# Mutating an antibody Fv against a SusG-like domain

The target is an alpha-amylase SusG-like C-terminal domain-containing protein from Hymenobacter, possibly a single domain of it: MHKLLLAEKRAYKQLLGARVGSAALRVGTPTAYSTANVCAFTKTAGSEQAFVVANVRNSTQAYPLPATLANTTWTYALTGGSFTLGTTLALPAYGYLVLKK

The starting Fv is: VH: EVQLVESGGGLVQPGGSLKLSCAASGFTISNKWIHWVRQASGKGLEWVGRIKPKSDGGATAYAASMRGRLTISRDDSKNTAFLQMNSLKSDDTAMYYCVIALNPSRTQWGQGTLVTVSS VL: DIVMTQSPLSLSVTPGEPASISCRSSQSVTPGKGFNAVEWYLQKPGQSPQPLIYLGSNRFSGVPDRFSGSGSGTDFTLKIIRVEAEDAGTYYCMQYLRTPRTFGQGTRLEIK

Here is the predicted structure of the unmutated complex.
């Protein structure tokens, strides 16, 4: 959260907007998956889950997904369309996603 | 080999009902979103609906033109999805495809099943 | 609903020459920086659509490198560097940011 705010204001603004439609983002229990270059975490409230991932560097980062997240399909938090995760996620400079289930 | 095979199309009268199947092989559908897309002869592609995995709540969504007339369901034990179509109209005549994203770089389409609504 | 508008609706290209197809969305389909919720498809005569490009610029597995996608926000382009006879068919863009998914009206590519 703090690191994301400092590095990418647009990702943080999207996260704040998405909380209205997501109990996981409002009250969920966080699990951190961050690296030195990528801010990543899930929040879980019952059967609802959110995944936030942001590249905090000005260069492309290949983010290896945790096994529990690999090869899963999520919803864009604000729009309802789908996003399919593989085993790695290529994040452009300051690229970010806010996803939910 | 990864395949999707649609079946259950055919000739039906206006007001009739039809249930399409989408049988998957070479992968399991239980954690996949399943979409249905249709195409009238000589026309473009139209998304008609989808169903999420049961582990993600199983929620369905439908195109406005089809709302109230479609039910999408899944039977993960049979690795098969279904499209129940009711109150069919002549402009529902189309080829119906199921579509599943397997991973980011691979999305599988079936060959389609033809539905003809005609008196 | 997001309207996807393709141009041109038809083009005729000499083999070996480039082709370019535009797709414009009625609202942004870039939900996060660097992620474009746009796919491109080719439908050859008598076949189901085949995937070409995902996330606006990435080739699906098995797609030849003469196909490339670019763009962001509301403006997207599919390019074919050197058109081959097998590239004939109808090309569709699709957004998958919002439900319902919506397709462009299609661009028919003919080979001279």
């Amino acid at each position: 959260m703090h690191k994301l705010l400092l590095a990418e204001k647009r990702a943080y603004k999207q996260l704040l907007g998405a909380r209205v439609g997501s109990a996981a983002l409002r009250v969920g229990t966080p699990t951190a998956y961050s690296t030195a270059n990528v801010c990543a975490f899930t929040k879980t409230a019952g059967s609802e889950q959110a995944f936030v991932v942001a590249n905090v560097r000005n260069s492309t980062q290949a983010y290896p997904l945790p096994a529990t997240l690999a090869n899963t399909t999520w919803t864009y938090a604000l729009t309802g369309g789908s996003f399919t995760l593989g085993t790695t996620l290529a994040l452009p400079a300051y690229g970010y996603l806010v996803l939910k289930k | 080999e990864v395949q999707l095979v649609e079946s259950g199309g055919g000739l039906v009268q206006p007001g009739g009902s039809l249930k399409l199947s989408c049988a998957a092989s070479g992968f399991t559908i239980s954690n996949k979103w399943i979409h249905w897309v249709r195409q009238a002869s000589g026309k473009g592609l139209e998304w008609v609906g989808r169903i999420k995995p049961k582990s993600d709540g199983g929620a369905t969504a439908y195109a406005a033109s089809m709302r109230g007339r479609l039910t999408i369901s899944r039977d993960d034990s049979k690795n098969t999805a279904f499209l129940q179509m009711n109150s069919l109209k002549s402009d529902d005549t189309a080829m119906y495809y199921c579509v599943i994203a397997l991973n980011p770089s691979r999305t599988q389409w079936g060959q389609g099943t033809l539905v003809t609504v005609s008196s | 609903d997001i309207v996807m508008t393709q141009s041109p609706l038809s083009l005729s290209v000499t083999p070996g020459e480039p082709a370019s197809i535009s797709c414009r969305s009625s609202q942004s389909v870039t939900p996060g920086k660097g992620f474009n919720a746009v796919e491109w498809y080719l439908q050859k005569p008598g076949q189901s659509p085949q995937p070409l490009i995902y996330l606006g610029s990435n080739r699906f597995s098995g797609v030849p490198d003469r196909f490339s996608g670019s763009g962001s926000g509301t403006d997207f382009t599919l390019k074919i560097i050197r058109v081959e006879a097998e590239d004939a068919g109808t090309y569709y863009c699709m957004q998958y940011l919002r439900t319902p998914r919506t397709f462009g009206q299609g661009t028919r590519l003919e080979i001279k």

The site consists mainly of target strands and loops between Asn71 and Lys101. Numbering is sequential along each chain and follows no antibody scheme. All structures and binding outcomes here are computed predictions, and none comes from an assay.

## Step 1

Heavy-chain p.Ala101His/p.Asn103Ser replaces residues that graze target Thr84. Light-chain p.Lys33Val replaces a lysine that packs on target Tyr94 and Tyr96 and bonds backbone-to-backbone with the latter.

With these mutations in place, predicted binding is far weaker than for the starting design. No reliable pose emerges, leaving the cause unresolved.

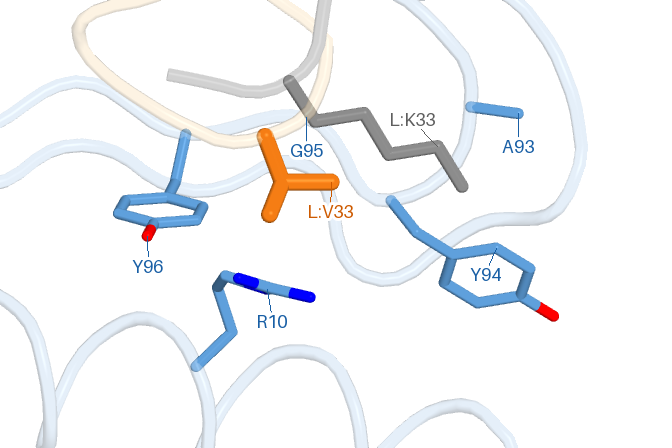
Light-chain p.Lys33Val near target Tyr94 and Tyr96, with the old side chain gray, the new one orange and target residues blue. Each close-up shows one of several predicted models, with close polar atoms joined by dashes; some don't hold up in repeat predictions, and the text doesn't count them.

## Step 2

Light-chain p.Lys33Arg/p.Leu97Ala alters that lysine and a leucine that packs on target Tyr76 and Thr79.

This form is predicted to grip more tightly and becomes the incumbent. Light-chain Arg33 keeps its backbone bond and adds packing on target Gly95, despite nearby, like-charged target Arg10. Light-chain Ala97 sheds the packing but retains backbone hydrogen bonds to target Thr79 and Gly81, suggesting that its main chain matters most.

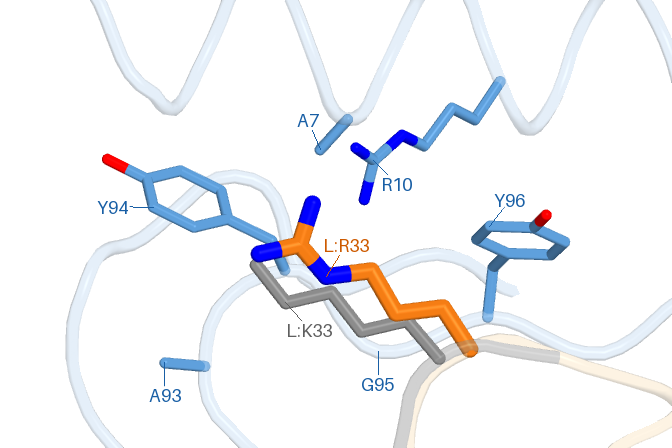
Light-chain p.Lys33Arg beside target Arg10, Tyr94, Gly95 and Tyr96.

## Step 3

Heavy-chain p.Pro104Gln removes a proline resting on target Thr84, Leu85 and Gly86, while light-chain p.Arg98Gln alters a contact with target Thr79.

The binder's predicted affinity holds steady, and the incumbent stays. Heavy-chain Gln104 hydrogen-bonds to the target Thr84 backbone, and light-chain Gln98 still packs on Thr79. The new bond may merely replace one made with water.

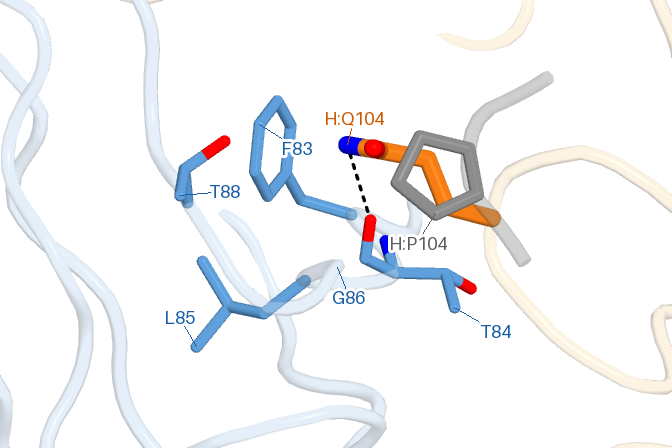
Heavy-chain p.Pro104Gln beside target Thr84, Leu85 and Gly86.

## Step 4

Heavy-chain p.Asp56Lys/p.Pro104Tyr changes an aspartate lying against target Lys101, along with the same proline. Light-chain p.Gly32Leu enlarges a glycine that brushes target Gln14, Tyr96 and Leu97.

For this variant, predicted affinity falls sharply, and no pose is dependable. Repulsion between the lysines or crowding by the larger residues could contribute.

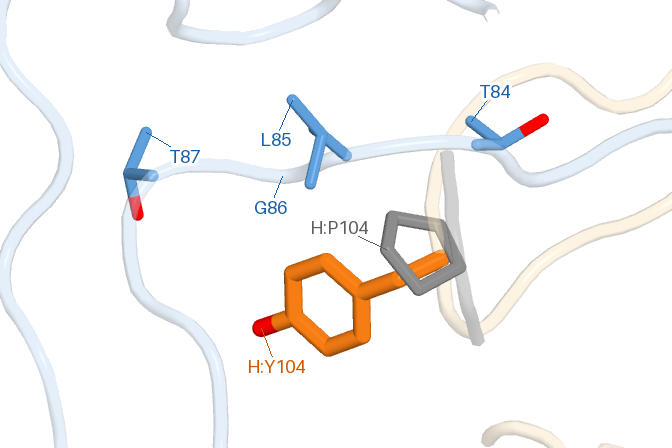
Heavy-chain p.Pro104Tyr, laid onto the earlier design's pose, near target Thr84 to Thr87.

## Step 5

Light-chain p.Pro31Ser/p.Ala97Tyr/p.Thr99Gln alters three contacts. The proline packs on target Tyr76 and Thr79 and bonds to Gln14, the alanine bonds to target Thr79 and Gly81, and the threonine bonds to the target Gly80 backbone.

The variant is predicted to bind far more loosely than the incumbent. Without a trustworthy pose, the loss cannot be traced to any contact.

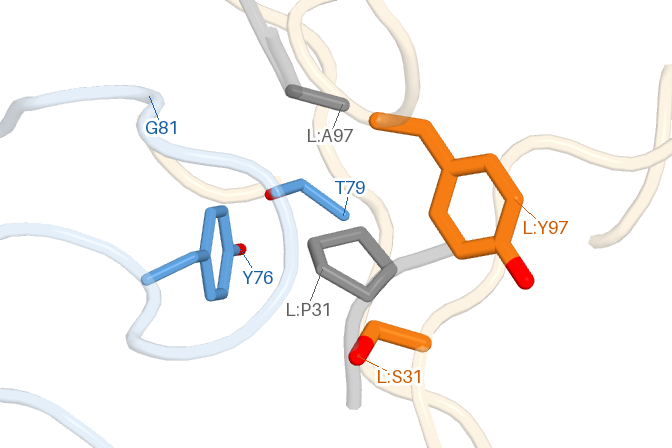
Light-chain p.Pro31Ser/p.Ala97Tyr near target Tyr76, Thr79 and Gly81.

## Step 6

Heavy-chain p.Lys52Arg/p.Asp56Ala replaces a lysine now only grazing target Thr75 and the aspartate against target Lys101.

With this pair in place, modelled binding is far weaker. Heavy-chain Ala56 has no stable contact, while heavy-chain Arg52 skims Thr75 and Lys101. Trading a negative neighbour of that lysine for a positive one is plausibly costly.

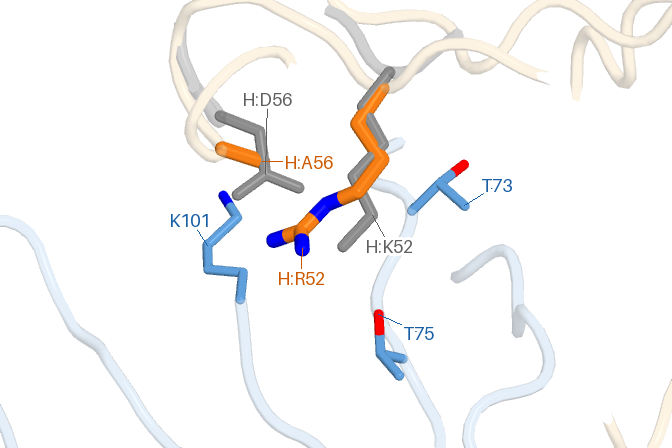
Heavy-chain p.Lys52Arg/p.Asp56Ala near target Thr75 and Lys101.

## Step 7

Heavy-chain p.Asp56Trp/p.Pro104Tyr puts aromatics at the contacts with target Lys101 and Thr84 to Gly86. Light-chain p.Phe35Ile replaces a ring packed against target Phe83, Leu89, Leu91, Pro92, Tyr96 and Leu97.

This form is predicted to grip much less tightly. Both new heavy-chain aromatics pack broadly, and the tyrosine adds hydrogen bonds, but light-chain Ile35 reaches only target Leu97. Uncovering that hydrophobic patch may outweigh the gains.

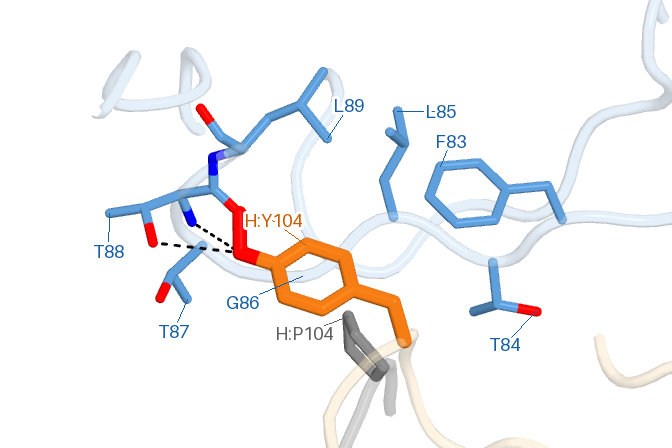
Heavy-chain p.Pro104Tyr beside target Phe83 to Leu89.

## Step 8

Heavy-chain p.Pro104Gln returns with light-chain p.Pro31Val/p.Tyr96Asn. The light-chain proline touches target Gln14, Tyr76 and Thr79, and the tyrosine bonds backbone-to-backbone with target Ser82.

Predicted affinity rises, and all three mutations carry forward. Heavy-chain Gln104 packs on target Phe83, pairs backbones with Thr84 and bonds to the Gly86 and Thr88 backbones. Light-chain Val31 retains target Tyr76, and light-chain Asn96 bonds to the Ser82 backbone. Unlike proline, glutamine has a backbone NH to donate, but step 3 suggests that any benefit depends on context.

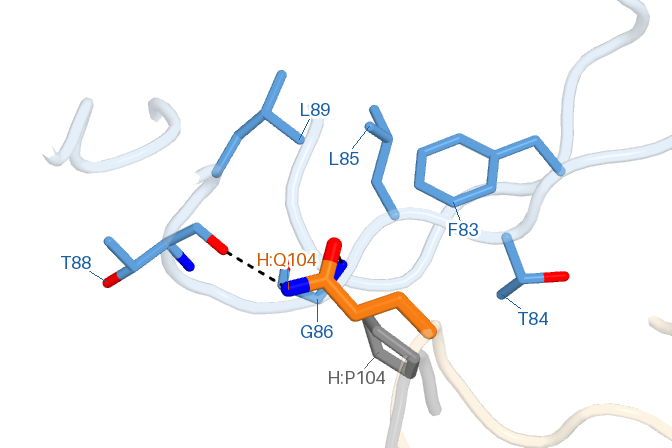
Heavy-chain p.Pro104Gln beside target Phe83, Thr84, Gly86 and Thr88.

## Step 9

Heavy-chain p.Asp56Gly removes a now marginal contact with target Lys101. Light-chain p.Arg33Trp/p.Phe35Tyr alters residues covering target Tyr94 to Tyr96 and the Leu91 patch, respectively.

For this variant, predicted affinity falls. Light-chain Trp33 adds packing on target Arg10, and light-chain Tyr35 bonds to the target Ala90 backbone. However, heavy-chain Gly56 loses contact, and heavy-chain Gln104 loses its Phe83 packing and Thr84 backbone pairing, which may offset those additions.

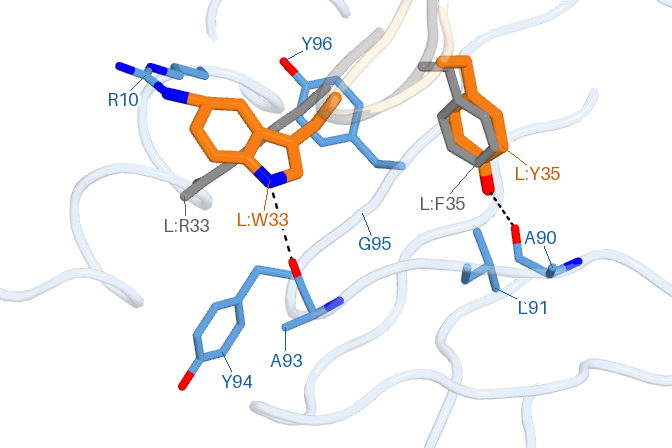
Light-chain p.Arg33Trp/p.Phe35Tyr near target Arg10, Ala90, Leu91 and Tyr96.

## Step 10

Heavy-chain p.Asn31Asp changes a residue skimming target Thr73. Light-chain p.Arg33Tyr/p.Gly34Glu replaces the arginine on target Tyr94 to Tyr96 and a glycine brushing target Pro92.

The variant is predicted to bind more loosely. Light-chain Tyr33 extends to target Ala7 and Arg10, light-chain Glu34 packs on Pro92, and heavy-chain Asp31 makes no lasting contact. Heavy-chain Gln104 again loses its backbone pairing, a possible cost.

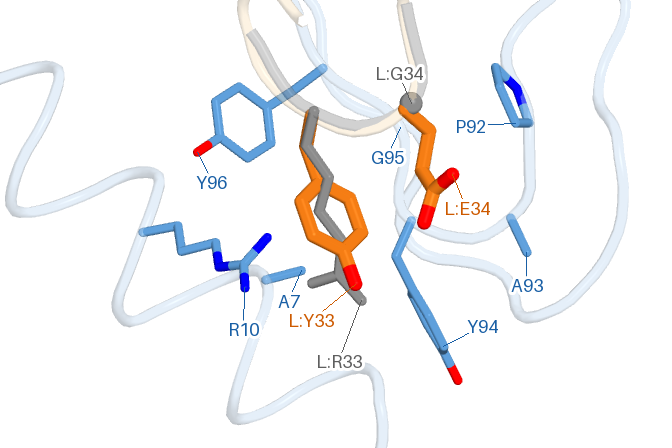
Light-chain p.Arg33Tyr/p.Gly34Glu near target Ala7, Arg10, Pro92 and Tyr94.

## Step 11

Heavy-chain p.Asp56Gln/p.Asn103Ser changes residues grazing target Lys101 and, for the asparagine, Asn71 and Thr84 to Gly86. Light-chain p.Arg98Lys alters the target Thr79 contact.

With these in place, predicted binding is about the same, and the incumbent stays. Heavy-chain Gln56 packs on Lys101 and bonds to the target Thr73 backbone, while light-chain Lys98 keeps Thr79. Heavy-chain Gln104 loses its backbone pairing here too, so that loss alone need not be decisive.

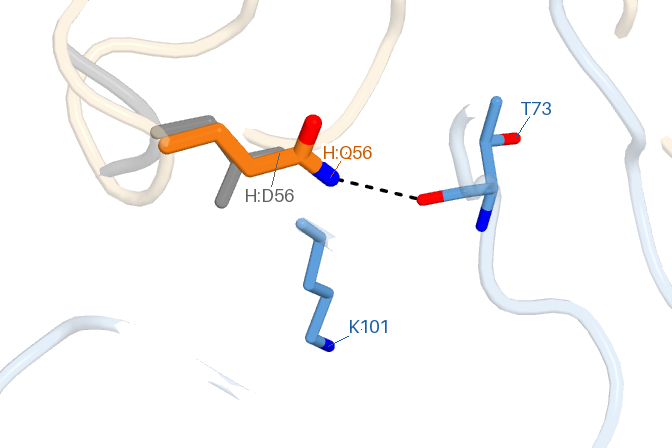
Heavy-chain p.Asp56Gln beside target Thr73 and Lys101.

## Step 12

Light-chain p.Arg33Glu/p.Asn96Gln/p.Arg101Glu reverses the charge near target Arg10 and alters both residues bonding to target Ser82.

This form is predicted to grip less tightly. Light-chain Glu33 forms a salt bridge with Arg10 but leaves target Tyr94, and the other new residues still bond to Ser82. An exposed salt bridge may not repay the lost aromatic packing, though no mutation is isolated.

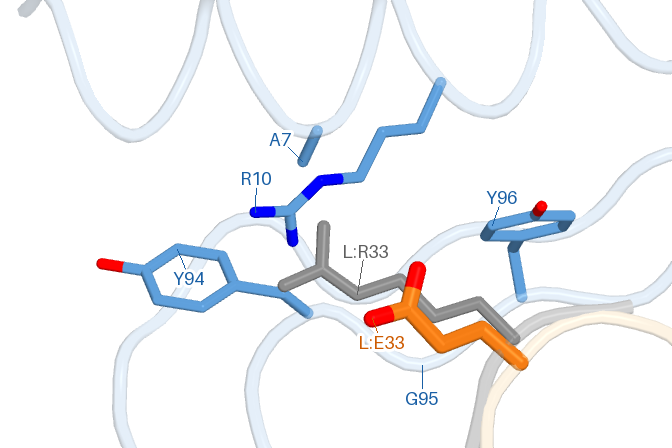
Light-chain p.Arg33Glu near target Arg10, Tyr94 and Tyr96.

## Step 13

Heavy-chain p.Pro53Ser/p.Ala101Pro accompanies light-chain p.Val29Leu. Of the old residues, only the alanine touches the target, grazing Thr84.

Predicted affinity rises, making this the incumbent. The mutated positions gain no contacts, but heavy-chain Asp56 forms a salt bridge with target Lys101 and light-chain Val31 reaches target Thr79, while light-chain Asn96 loses its Ser82 bond. The effect is probably indirect, through loop shape.

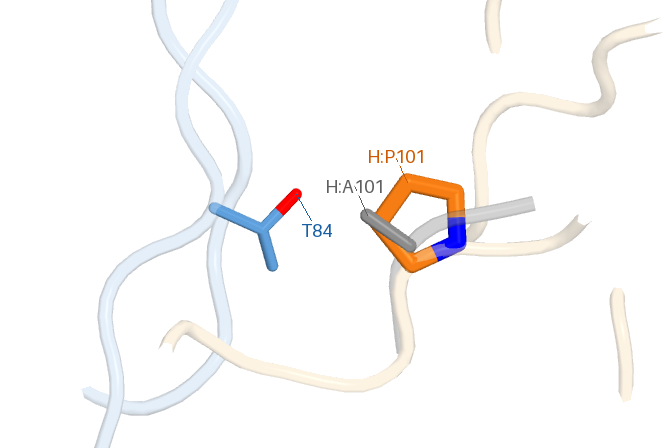
Heavy-chain p.Ala101Pro beside target Thr84.

## Step 14

Heavy-chain p.Gln104His replaces the glutamine running along target Phe83 to Thr88. Light-chain p.Gly32Gln/p.Arg98Leu changes the glycine brushing target Leu78, Tyr96 and Leu97, and the arginine on target Thr79.

For this variant, predicted affinity falls. Heavy-chain His104 keeps the hydrogen bonds, light-chain Gln32 packs on target Tyr96 and Leu97, and light-chain Leu98 retains Thr79. The contacts do not explain the decline.

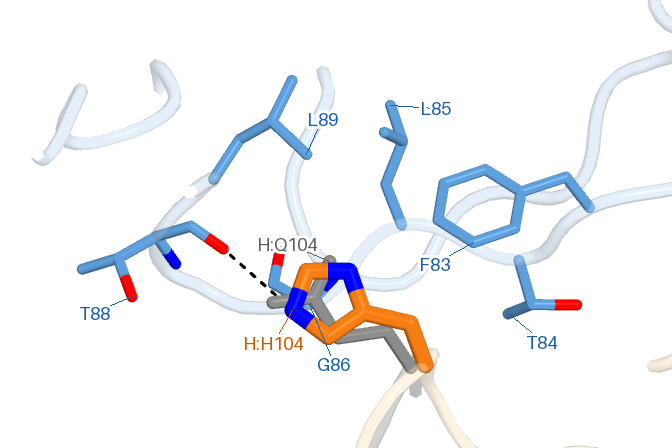
Heavy-chain p.Gln104His beside target Phe83 to Leu89.

## Step 15

Heavy-chain p.Asp56Ser replaces the salt-bridge partner of target Lys101. Light-chain p.Gly32Ala/p.Arg33Ile alters the same glycine and the arginine on target Tyr94 to Tyr96.

The variant is predicted to bind more loosely. Heavy-chain Ser56 merely packs on Lys101, and light-chain Ile33 touches only target Pro92, losing its backbone bond. Either loss could contribute.

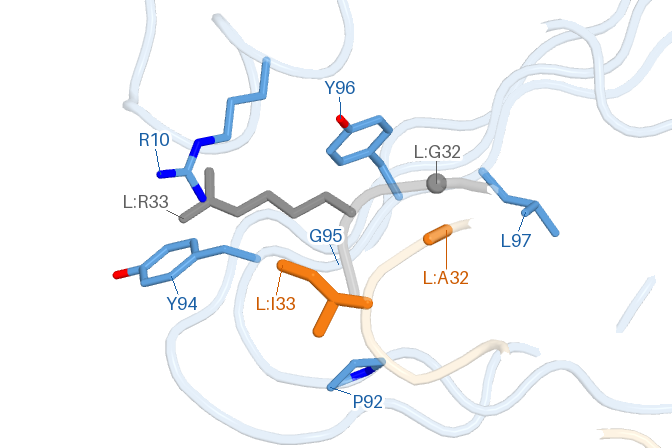
Light-chain p.Gly32Ala/p.Arg33Ile near target Pro92, Tyr94, Tyr96 and Leu97.

## What the predictions favor

The best design comes from step 13 and is predicted to bind far better than the starting Fv, with a confidently modelled interface: VH: EVQLVESGGGLVQPGGSLKLSCAASGFTISNKWIHWVRQASGKGLEWVGRIKSKSDGGATAYAASMRGRLTISRDDSKNTAFLQMNSLKSDDTAMYYCVIPLNQSRTQWGQGTLVTVSS VL: DIVMTQSPLSLSVTPGEPASISCRSSQSLTVGRGFNAVEWYLQKPGQSPQPLIYLGSNRFSGVPDRFSGSGSGTDFTLKIIRVEAEDAGTYYCMQNARTPRTFGQGTRLEIK

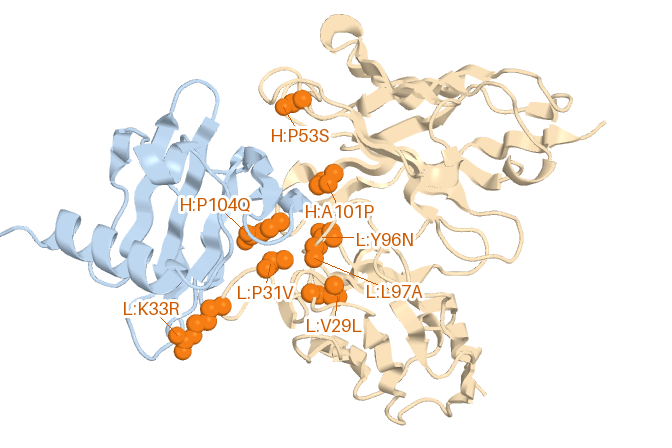
The final complex, with the target pale blue, the binder pale orange and side chains that differ from the start as orange spheres.

Because mutations always come in groups, these preferences are inferences. The predictions favor hydrogen bonds to the target's backbone, from light-chain Arg33 to Tyr96, light-chain Ala97 to Gly81 and heavy-chain Gln104 to Thr84. They also favor aromatic packing, with light-chain Phe35 on the target Leu91 patch and heavy-chain Trp33 on target Thr73, Thr75 and Ser82.

Target Lys101 appears to suit aspartate, or possibly glutamine, at heavy-chain position 56. Light-chain position 33 appears to suit a long, basic side chain despite target Arg10, and position 98 a long, polar one. Light-chain Val31 covers target Tyr76 and Thr79, and light-chain Arg101 bonds to target Ser82.

The predictions disfavor variants that replace light-chain Gly32, put aromatic, acidic or beta-branched residues at light-chain position 33, place aromatics at heavy-chain position 104, or bring positive charge toward target Lys101. Added contacts alone are a poor guide to predicted affinity.